The target is a DUF2283 domain-containing protein.

Target sequence: MIKYWKDVDILDIKLKEGKYEYSEEIAEGVILDVDERGEIISIEILDISKRLDDFVVEMITRQYLIEGGKEKAGVQI

Starting nanobody, numbered sequentially rather than by an antibody scheme: QVQLQESGGGLEQAGDSLRLSCAASGLTSDDDADGWFRQAPGKEREFVAYIMIRTGTIYYTNSVKGRFTISRDNAKNTVYLQMNSLKPEDTAVYYCARGNTSLSSFIAGEADYWGQGTQVTVSS

Here is the predicted structure of the unmutated complex.
Amino acid sequence: MIKYWKDVDILDIKLKEGKYEYSEEIAEGVILDVDERGEIISIEILDISKRLDDFVVEMITRQYLIEGGKEKAGVQI
Amino acid sequence: QVQLQESGGGLEQAGDSLRLSCAASGLTSDDDADGWFRQAPGKEREFVAYIMIRTGTIYYTNSVKGRFTISRDNAKNTVYLQMNSLKPEDTAVYYCARGNTSLSSFIAGEADYWGQGTQVTVSS
């Protein structure tokens, strides 16, 4: 599942279910979320609009946009 | 068992600065997310700022970038929000929040512990 948080410009790539334990920033603006088993459960990419071409950001916005605090029923694949 | 207590709210004029503090008691070192939310009258609570306790990674909502600074004193288990160049739009009740959660989950409001809130009012 991929979600784009527009108000904070974060792309959240959920890889698998798991109980969150901690996060590790492996490169500037790239965060791995790790569960109790040591497995990577998600990748968060910060400032995504500054990293990708405008066309790609627009496609991500159209497909995966999350606005406000809670996830809305809406644009998912 | 875990309590968060905000302080430092008040009435300011536009362009002024204000520093909020959030002292935590009874917390363990397992929590990874600290941060601030705010709620203006008639609006939903919104994310303001985040700091990762272990690494110091910091992130802000777009509307406060460059004006607000989050920091943490690990020895005092206290998180701060320095608010510069205040605008009337910053008027809200500010809540500190803490939990063991990812940045995206924190932004969605999935924190384990919340303070009672402190009022910040900015007049033009």
């Amino acid at each position: 599942m991929i979600k784009y948080w527009k108000d904070v410009d974060i792309l959240d790539i959920k890889l698998k279910e798991g109980k969150y334990e901690y996060s590790e920033e492996i490169a500037e603006g790239v965060i791995l979320d790790v569960d109790e088993r040591g497995e990577i459960i998600s990748i968060e990419i910060l400032d995504i609009s500054k990293r990708l071409d405008d066309f790609v950001v627009e496609m991500i916005t159209r497909q995966y946009l999350i606005e406000g605090g809670k996830e809305k029923a809406g644009v998912q694949i | 068992q875990v309590q968060l207590q905000e302080s430092g709210g008040g009435l300011e004029q536009a362009g002024d600065s204000l520093r909020l503090s959030c002292a935590a008691s009874g917390l363990t070192s397992d929590d990874d997310a600290d941060g601030w939310f705010r709620q203006a009258p008639g609006k939903e609570r919104e994310f303001v700022a985040y700091i990762m306790i272990r690494t110091g990674t910091i992130y802000y909502t777009n509307s406060v970038k460059g004006r607000f600074t989050i920091s943490r004193d690990n020895a005092k288990n206290t998180v701060y929000l320095q608010m510069n160049s205040l605008k009337p739009e910053d008027t809200a009740v500010y809540y500190c929040a803490r939990g063991n959660t990812s940045l995206s989950s924190f932004i969605a409001g999935e924190a384990d512990y919340w303070g009672q809130g402190t009022q910040v009012t900015v007049s033009s």

All structures and binding outcomes here are predictions from modelled interfaces, not measurements.

## Mutant 1

Consider D32→Y + R54→Y + L103→A in the binder. D32 hydrogen-bonds to target Y20 and S23, R54 grazes target Y22, and L103 rests on target I10. Does predicted binding rise, fall or hold?

Result: It falls sharply. Neither tyrosine finds a lasting partner, and A103 makes only a backbone hydrogen bond to target E44. Losing hydrophobic cover and polar contacts together probably explains the drop.

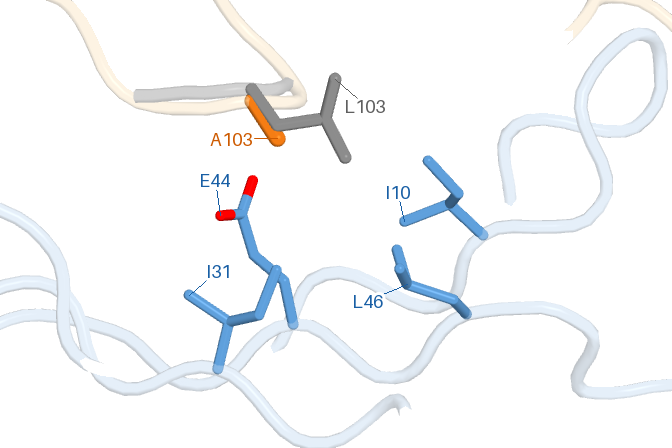
L103→A near target I10, I31, E44 and L46, with the old side chain gray, the new one orange and target residues blue. The close-ups each come from a single predicted structure, whose polar contacts are dashed; the text goes by what most predictions agree on, which may be fewer bonds.

## Mutant 2

Imagine the current lead, still the starting design, with Y59→W + N100→D + S102→D. Y59 covers target V8, I10 and L46 and hydrogen-bonds to V8 and D47. N100 and S102 touch target Y20, and N100 bonds to the target E21 backbone. How would predicted affinity compare?

Result: Roughly unchanged, so the lead stays. W59 keeps much of the packing, but D100 loses its bond and D102 sits near acidic target D33 and E44. New contacts from binder N62 to target K6, D7 and V8 may compensate.

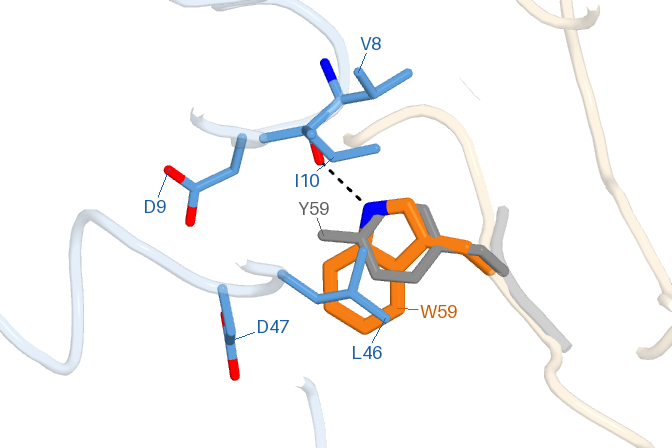
Y59→W near target V8, I10, L46 and D47.

## Mutant 3

Is Y59→F + N100→D predicted to bind better, worse or the same? This removes the hydroxyl of Y59, which bonds to target V8 and D47, and again changes the amide beside target Y20 and E21.

Result: Worse. F59 keeps the hydrophobic contacts but makes no hydrogen bonds, and D100 again loses hold of target E21. Those polar losses seem to go uncompensated this time.

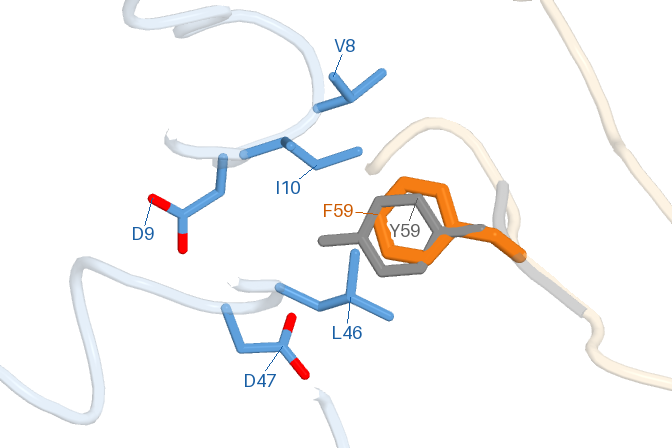
Y59→F near target V8, I10, L46 and D47.

## Mutant 4

Should we worry about T101→V + S102→T + I107→V? In CDR3, T101 skims target Y20, S102 leans on it, and I107 meets target V8.

Result: No, predicted binding improves, and this becomes the current lead. V101 and V107 keep much the same contacts, while T102 also reaches target D33. Binder D31 settles against target Y22, though D32 loses its bond to target Y20. Threonine's extra methyl may improve the fit, but no substitution is tested alone.

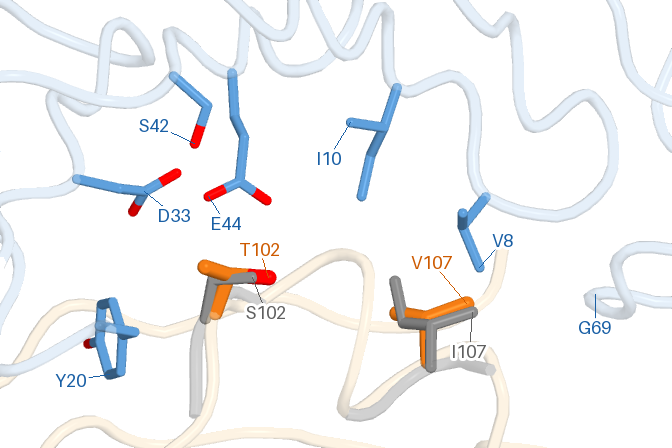
S102→T and I107→V near target V8, I10, Y20 and D33.

## Mutant 5

Consider D31→L + V101→L + V107→M. D31 lies against target Y22 near acidic E21, V101 grazes target Y20, and V107 touches target V8. Does this raise, lower or preserve predicted binding?

Result: It lowers it. M107 adds target I10 and L101 stays peripheral, but L31 disengages, and binder R54 loses the bonds it makes to target S23 and E24 in the lead. Relieving repulsion at position 31 may not repay the lost contact.

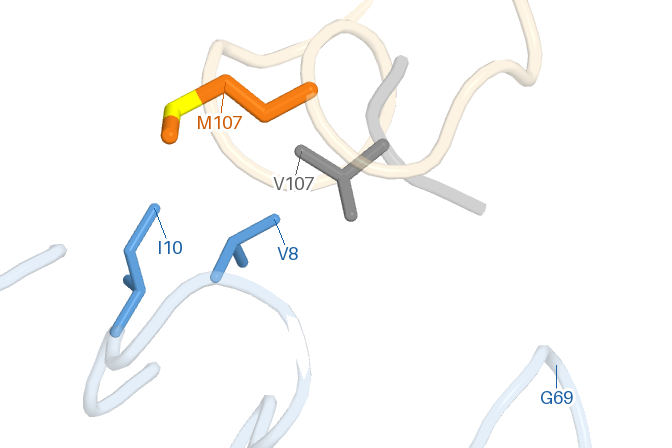
V107→M near target V8 and I10.

## Mutant 6

Imagine the lead differing only by D31→M + M52→H, at residues touching target Y22 and S23, respectively. How would modelled affinity compare?

Result: Lower. M31 has no consistent partner, and H52 only brushes target Y20 and S23. Binder R54 and N100 also lose bonds to target residues 21, 23 and 24, suggesting that this edge of the interface loosens.

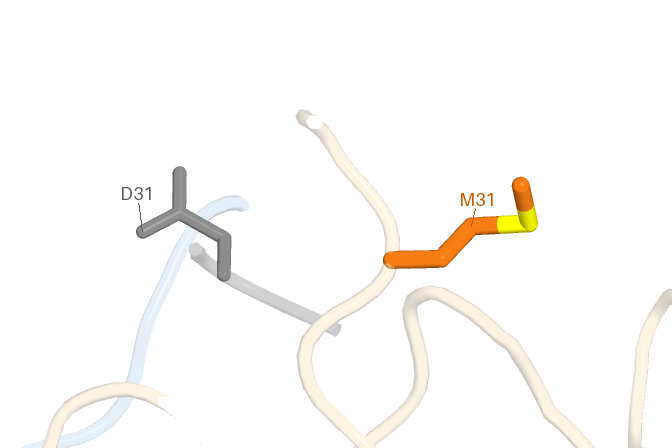
D31→M, with the old binder laid onto the new pose and no target residue close enough to draw.

## Mutant 7

Is T102→H + L103→N better, worse or the same in the prediction? T102 touches target Y20 and D33, and L103 covers target I10 and L46.

Result: Far worse. Both new side chains hydrogen-bond to target E44, but position 103 gives up its hydrophobic contacts. As with alanine there, uncovering that patch is the likely cost, and extra polar bonds do not make up for it.

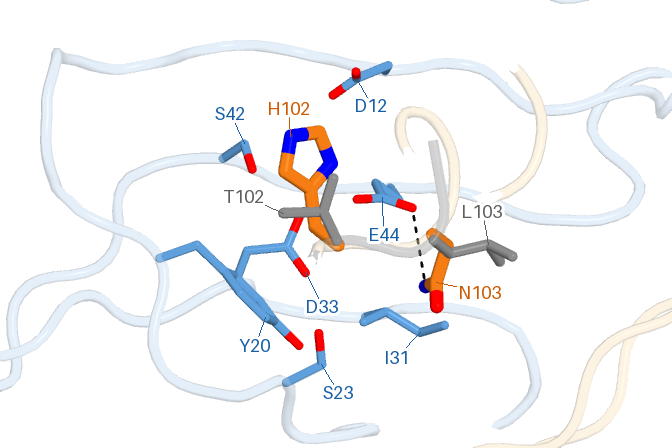
T102→H and L103→N near target Y20, D33 and E44.

## Mutant 8

Might M52→L + R54→T + V101→Q harm binding? M52 rests on target S23, R54 bonds to that residue's backbone and forms a salt bridge with target E24, and V101 skims target Y20.

Result: Yes, binding is predicted to worsen. L52 and Q101 make only glancing contact and T54 makes no lasting one, while binder D31 and N100 lose their hold on target Y22 and E21. This broad loosening apparently outweighs new bonds from the binder framework to target K6 and D7.

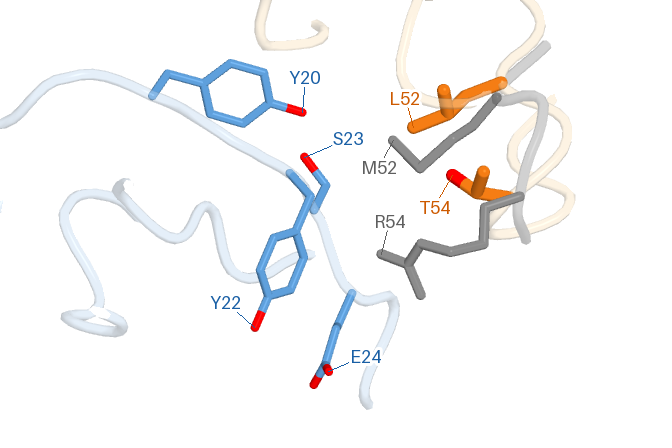
R54→T and M52→L near target Y20, Y22, S23 and E24.

## Mutant 9

Consider V101→I + T102→S + S104→N. V101 grazes target Y20, T102 touches target Y20 and D33, and S104 sits against target W5 and D12 while bonding to E44. Which way does predicted binding go?

Result: Down. I101 changes little. N104 bonds to both target D12 and E44 but leaves W5, and S102 leaves target D33. The lost packing may matter more than the added hydrogen bond.

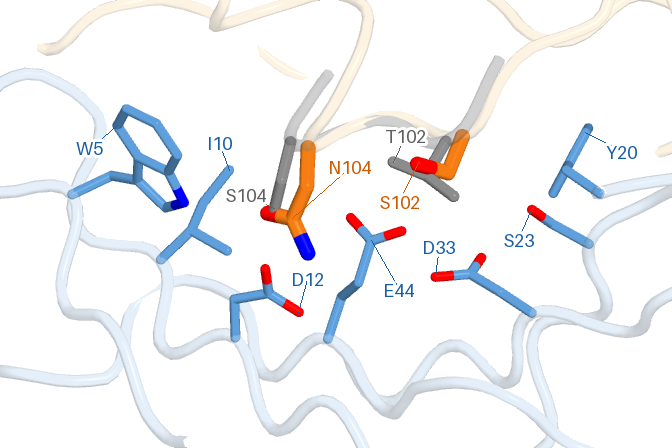
S104→N and T102→S near target W5, D12, Y20, D33 and E44.

## Mutant 10

Imagine the lead with T57→N + V101→L + A108→E. T57 hydrogen-bonds to target E25, V101 brushes target Y20, and A108 lies on target W5. How would computed affinity compare?

Result: Much lower. E108 gains a salt bridge to target K3 and L101 remains marginal, but N57 loses the E25 bond and binder Y59 slips off target V8 and I10. The larger glutamate may disturb how the binder seats, though the cause is not isolated.

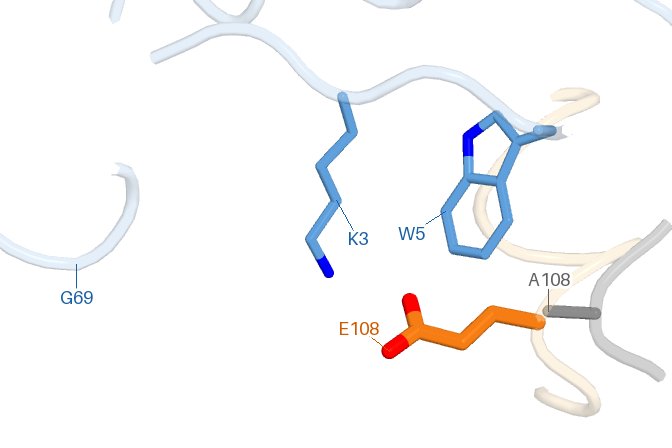
A108→E near target K3 and W5.

## Mutant 11

Is T55→S + S104→T predicted to be better, worse or the same? T55 skims target S23 and E24, while S104 contacts target W5, D12 and E44.

Result: Better, and both substitutions carry forward. T104 retains those contacts, adds target I10 and hydrogen-bonds to both D12 and E44. A methyl plus a hydroxyl seems well suited to this mixed hydrophobic and acidic site. S55 drifts clear and binder R54 loses its bonds to target S23 and E24, so those appear dispensable.

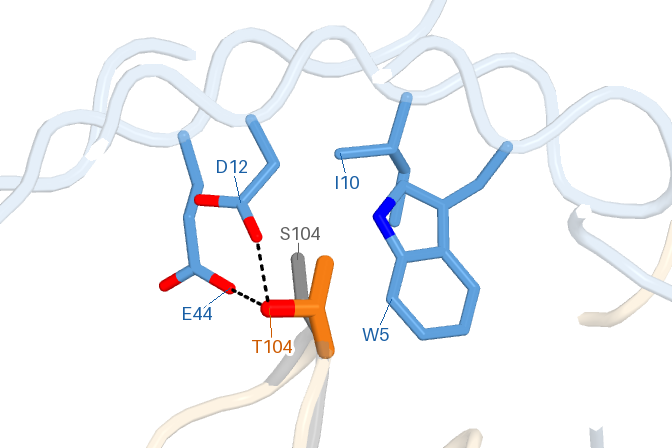
S104→T near target W5, I10, D12 and E44.

## Mutant 12

Is there reason to worry about R54→K + T57→F + Y59→T? R54 now has no regular partner, T57 bonds to target E25, and Y59 spans target V8, I10, L46 and D47.

Result: No, predicted binding strengthens, making this the current lead. F57 lies across target E25, I31 and L46, and binder M52 also reaches I31. T59 keeps only target L46, and K54 stays free. New hydrophobic burial plausibly outweighs the lost hydrogen bonds, with the smaller residue at 59 perhaps making room for the ring.

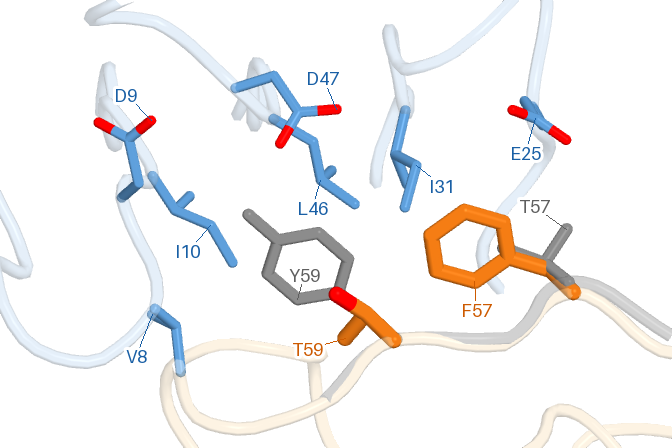
Y59→T and T57→F near target V8, I10, E25, I31, L46 and D47.

## Mutant 13

Consider F57→H + T102→S + T104→R. F57 covers target E25, I31 and L46, T102 touches target Y20 and D33, and T104 nestles among target W5, I10, D12 and E44. Does predicted binding rise, fall or hold?

Result: It falls steeply. R104 forms salt bridges with target D12 and E44 but abandons W5 and I10 and approaches positive K3. H57 bonds to target E25 but leaves L46, while S102 keeps its partners. Charge pairing seems a poor exchange for close hydrophobic fit.

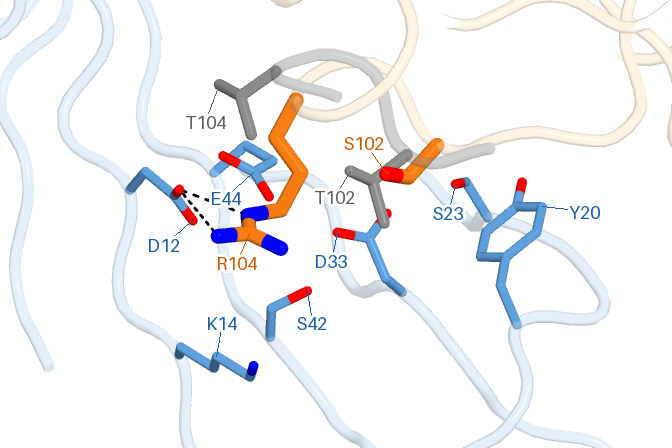
T104→R and T102→S near target D12, Y20, D33 and E44.

## Mutant 14

Imagine the lead with D31→L + N100→F + A108→Y. D31 touches target Y22, N100 rests on target Y20 and bonds to the E21 backbone, and A108 meets target W5. How would predicted affinity compare?

Result: Much lower. L31 disengages, and F100 touches target E21 without the bond or the Y20 contact. Y108 stays on target W5, but binder V107 loses W5 and T104 loses target I10. The bulky rings may unsettle CDR3.

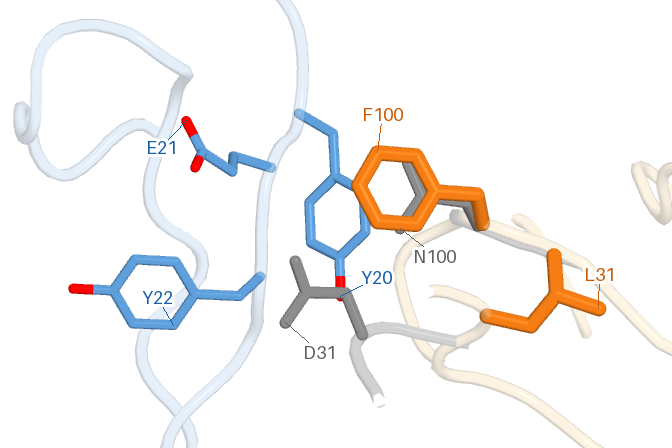
N100→F and D31→L near target Y20, E21 and Y22.

## Mutant 15

Is F57→W + V107→L better, worse or the same in the model? F57 contacts target E25, I31 and L46, and V107 contacts target W5 and V8.

Result: Far worse. W57 loses target E25 and L107 loses target V8, while binder M52 and T104 come away from target I31 and I10, respectively. Both substitutions preserve chemical character, so size or shape is the likely problem.

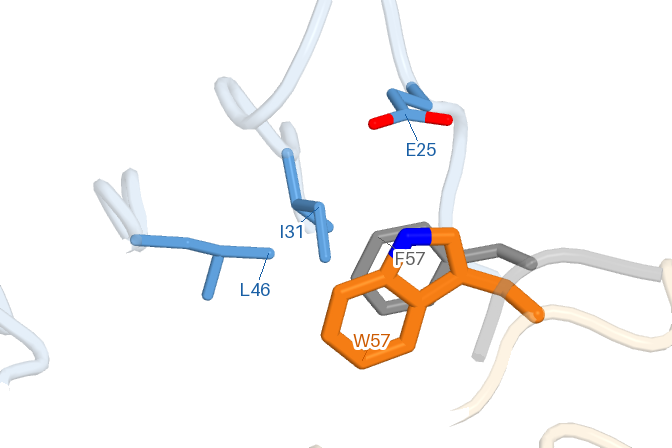
F57→W near target E25, I31 and L46.

## Mutant 16

Should T104→R + V107→T concern us? T104 touches target W5 and I10 and bonds to D12 and E44, while V107 lies against target W5 and V8.

Result: Yes, predicted binding worsens greatly, and the binder shifts position. R104 touches target W5 and D12 but forms no salt bridge, T107 disengages, and binder A108 leaves W5. A long charged side chain and a new hydroxyl probably disrupt this compact patch.

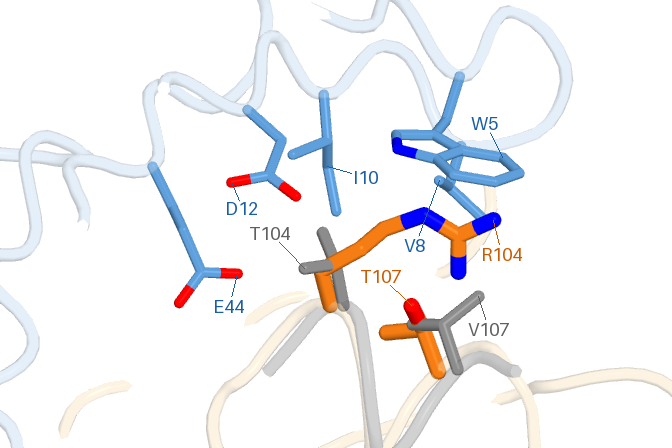
T104→R and V107→T near target W5, V8, I10, D12 and E44.

## What the target favors

The best design overall is mutant 12, which also carries the substitutions of mutants 4 and 11. It is predicted to bind far better than the start, with a confidently modelled interface.

Final sequence: QVQLQESGGGLEQAGDSLRLSCAASGLTSDDDADGWFRQAPGKEREFVAYIMIKSGFITYTNSVKGRFTISRDNAKNTVYLQMNSLKPEDTAVYYCARGNVTLTSFVAGEADYWGQGTQVTVSS

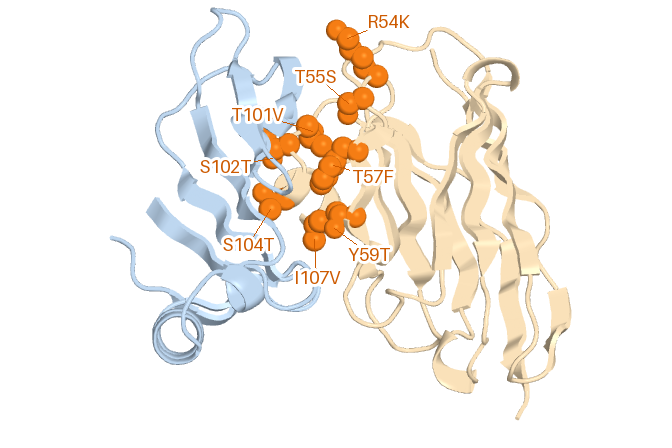
The final complex, with the target pale blue, the binder pale orange and side chains that differ from the start as orange spheres.

The predictions favor close hydrophobic cover of target W5, V8, I10, I31 and L46. The binder supplies it with leucine at 103, valine at 107, alanine at 108, methionine at 52, and phenylalanine at 57 paired with threonine at 59. Threonine suits 104, where it both packs and bonds to target D12 and E44, and 102, beside target Y20 and D33. At the edges, the favored design keeps D31 against target Y22 and N100 bonded to the target E21 backbone, while its framework residues T61, N62 and K65 hold target K6, D7 and D47. Binder positions 54, 55 and 101 make little direct contact.

The predictions disfavor a small or polar residue at 103, arginine at 104, larger side chains at 108, and trading packing for extra salt bridges or hydrogen bonds. Every mutant combines substitutions, so these single-position preferences remain inferences.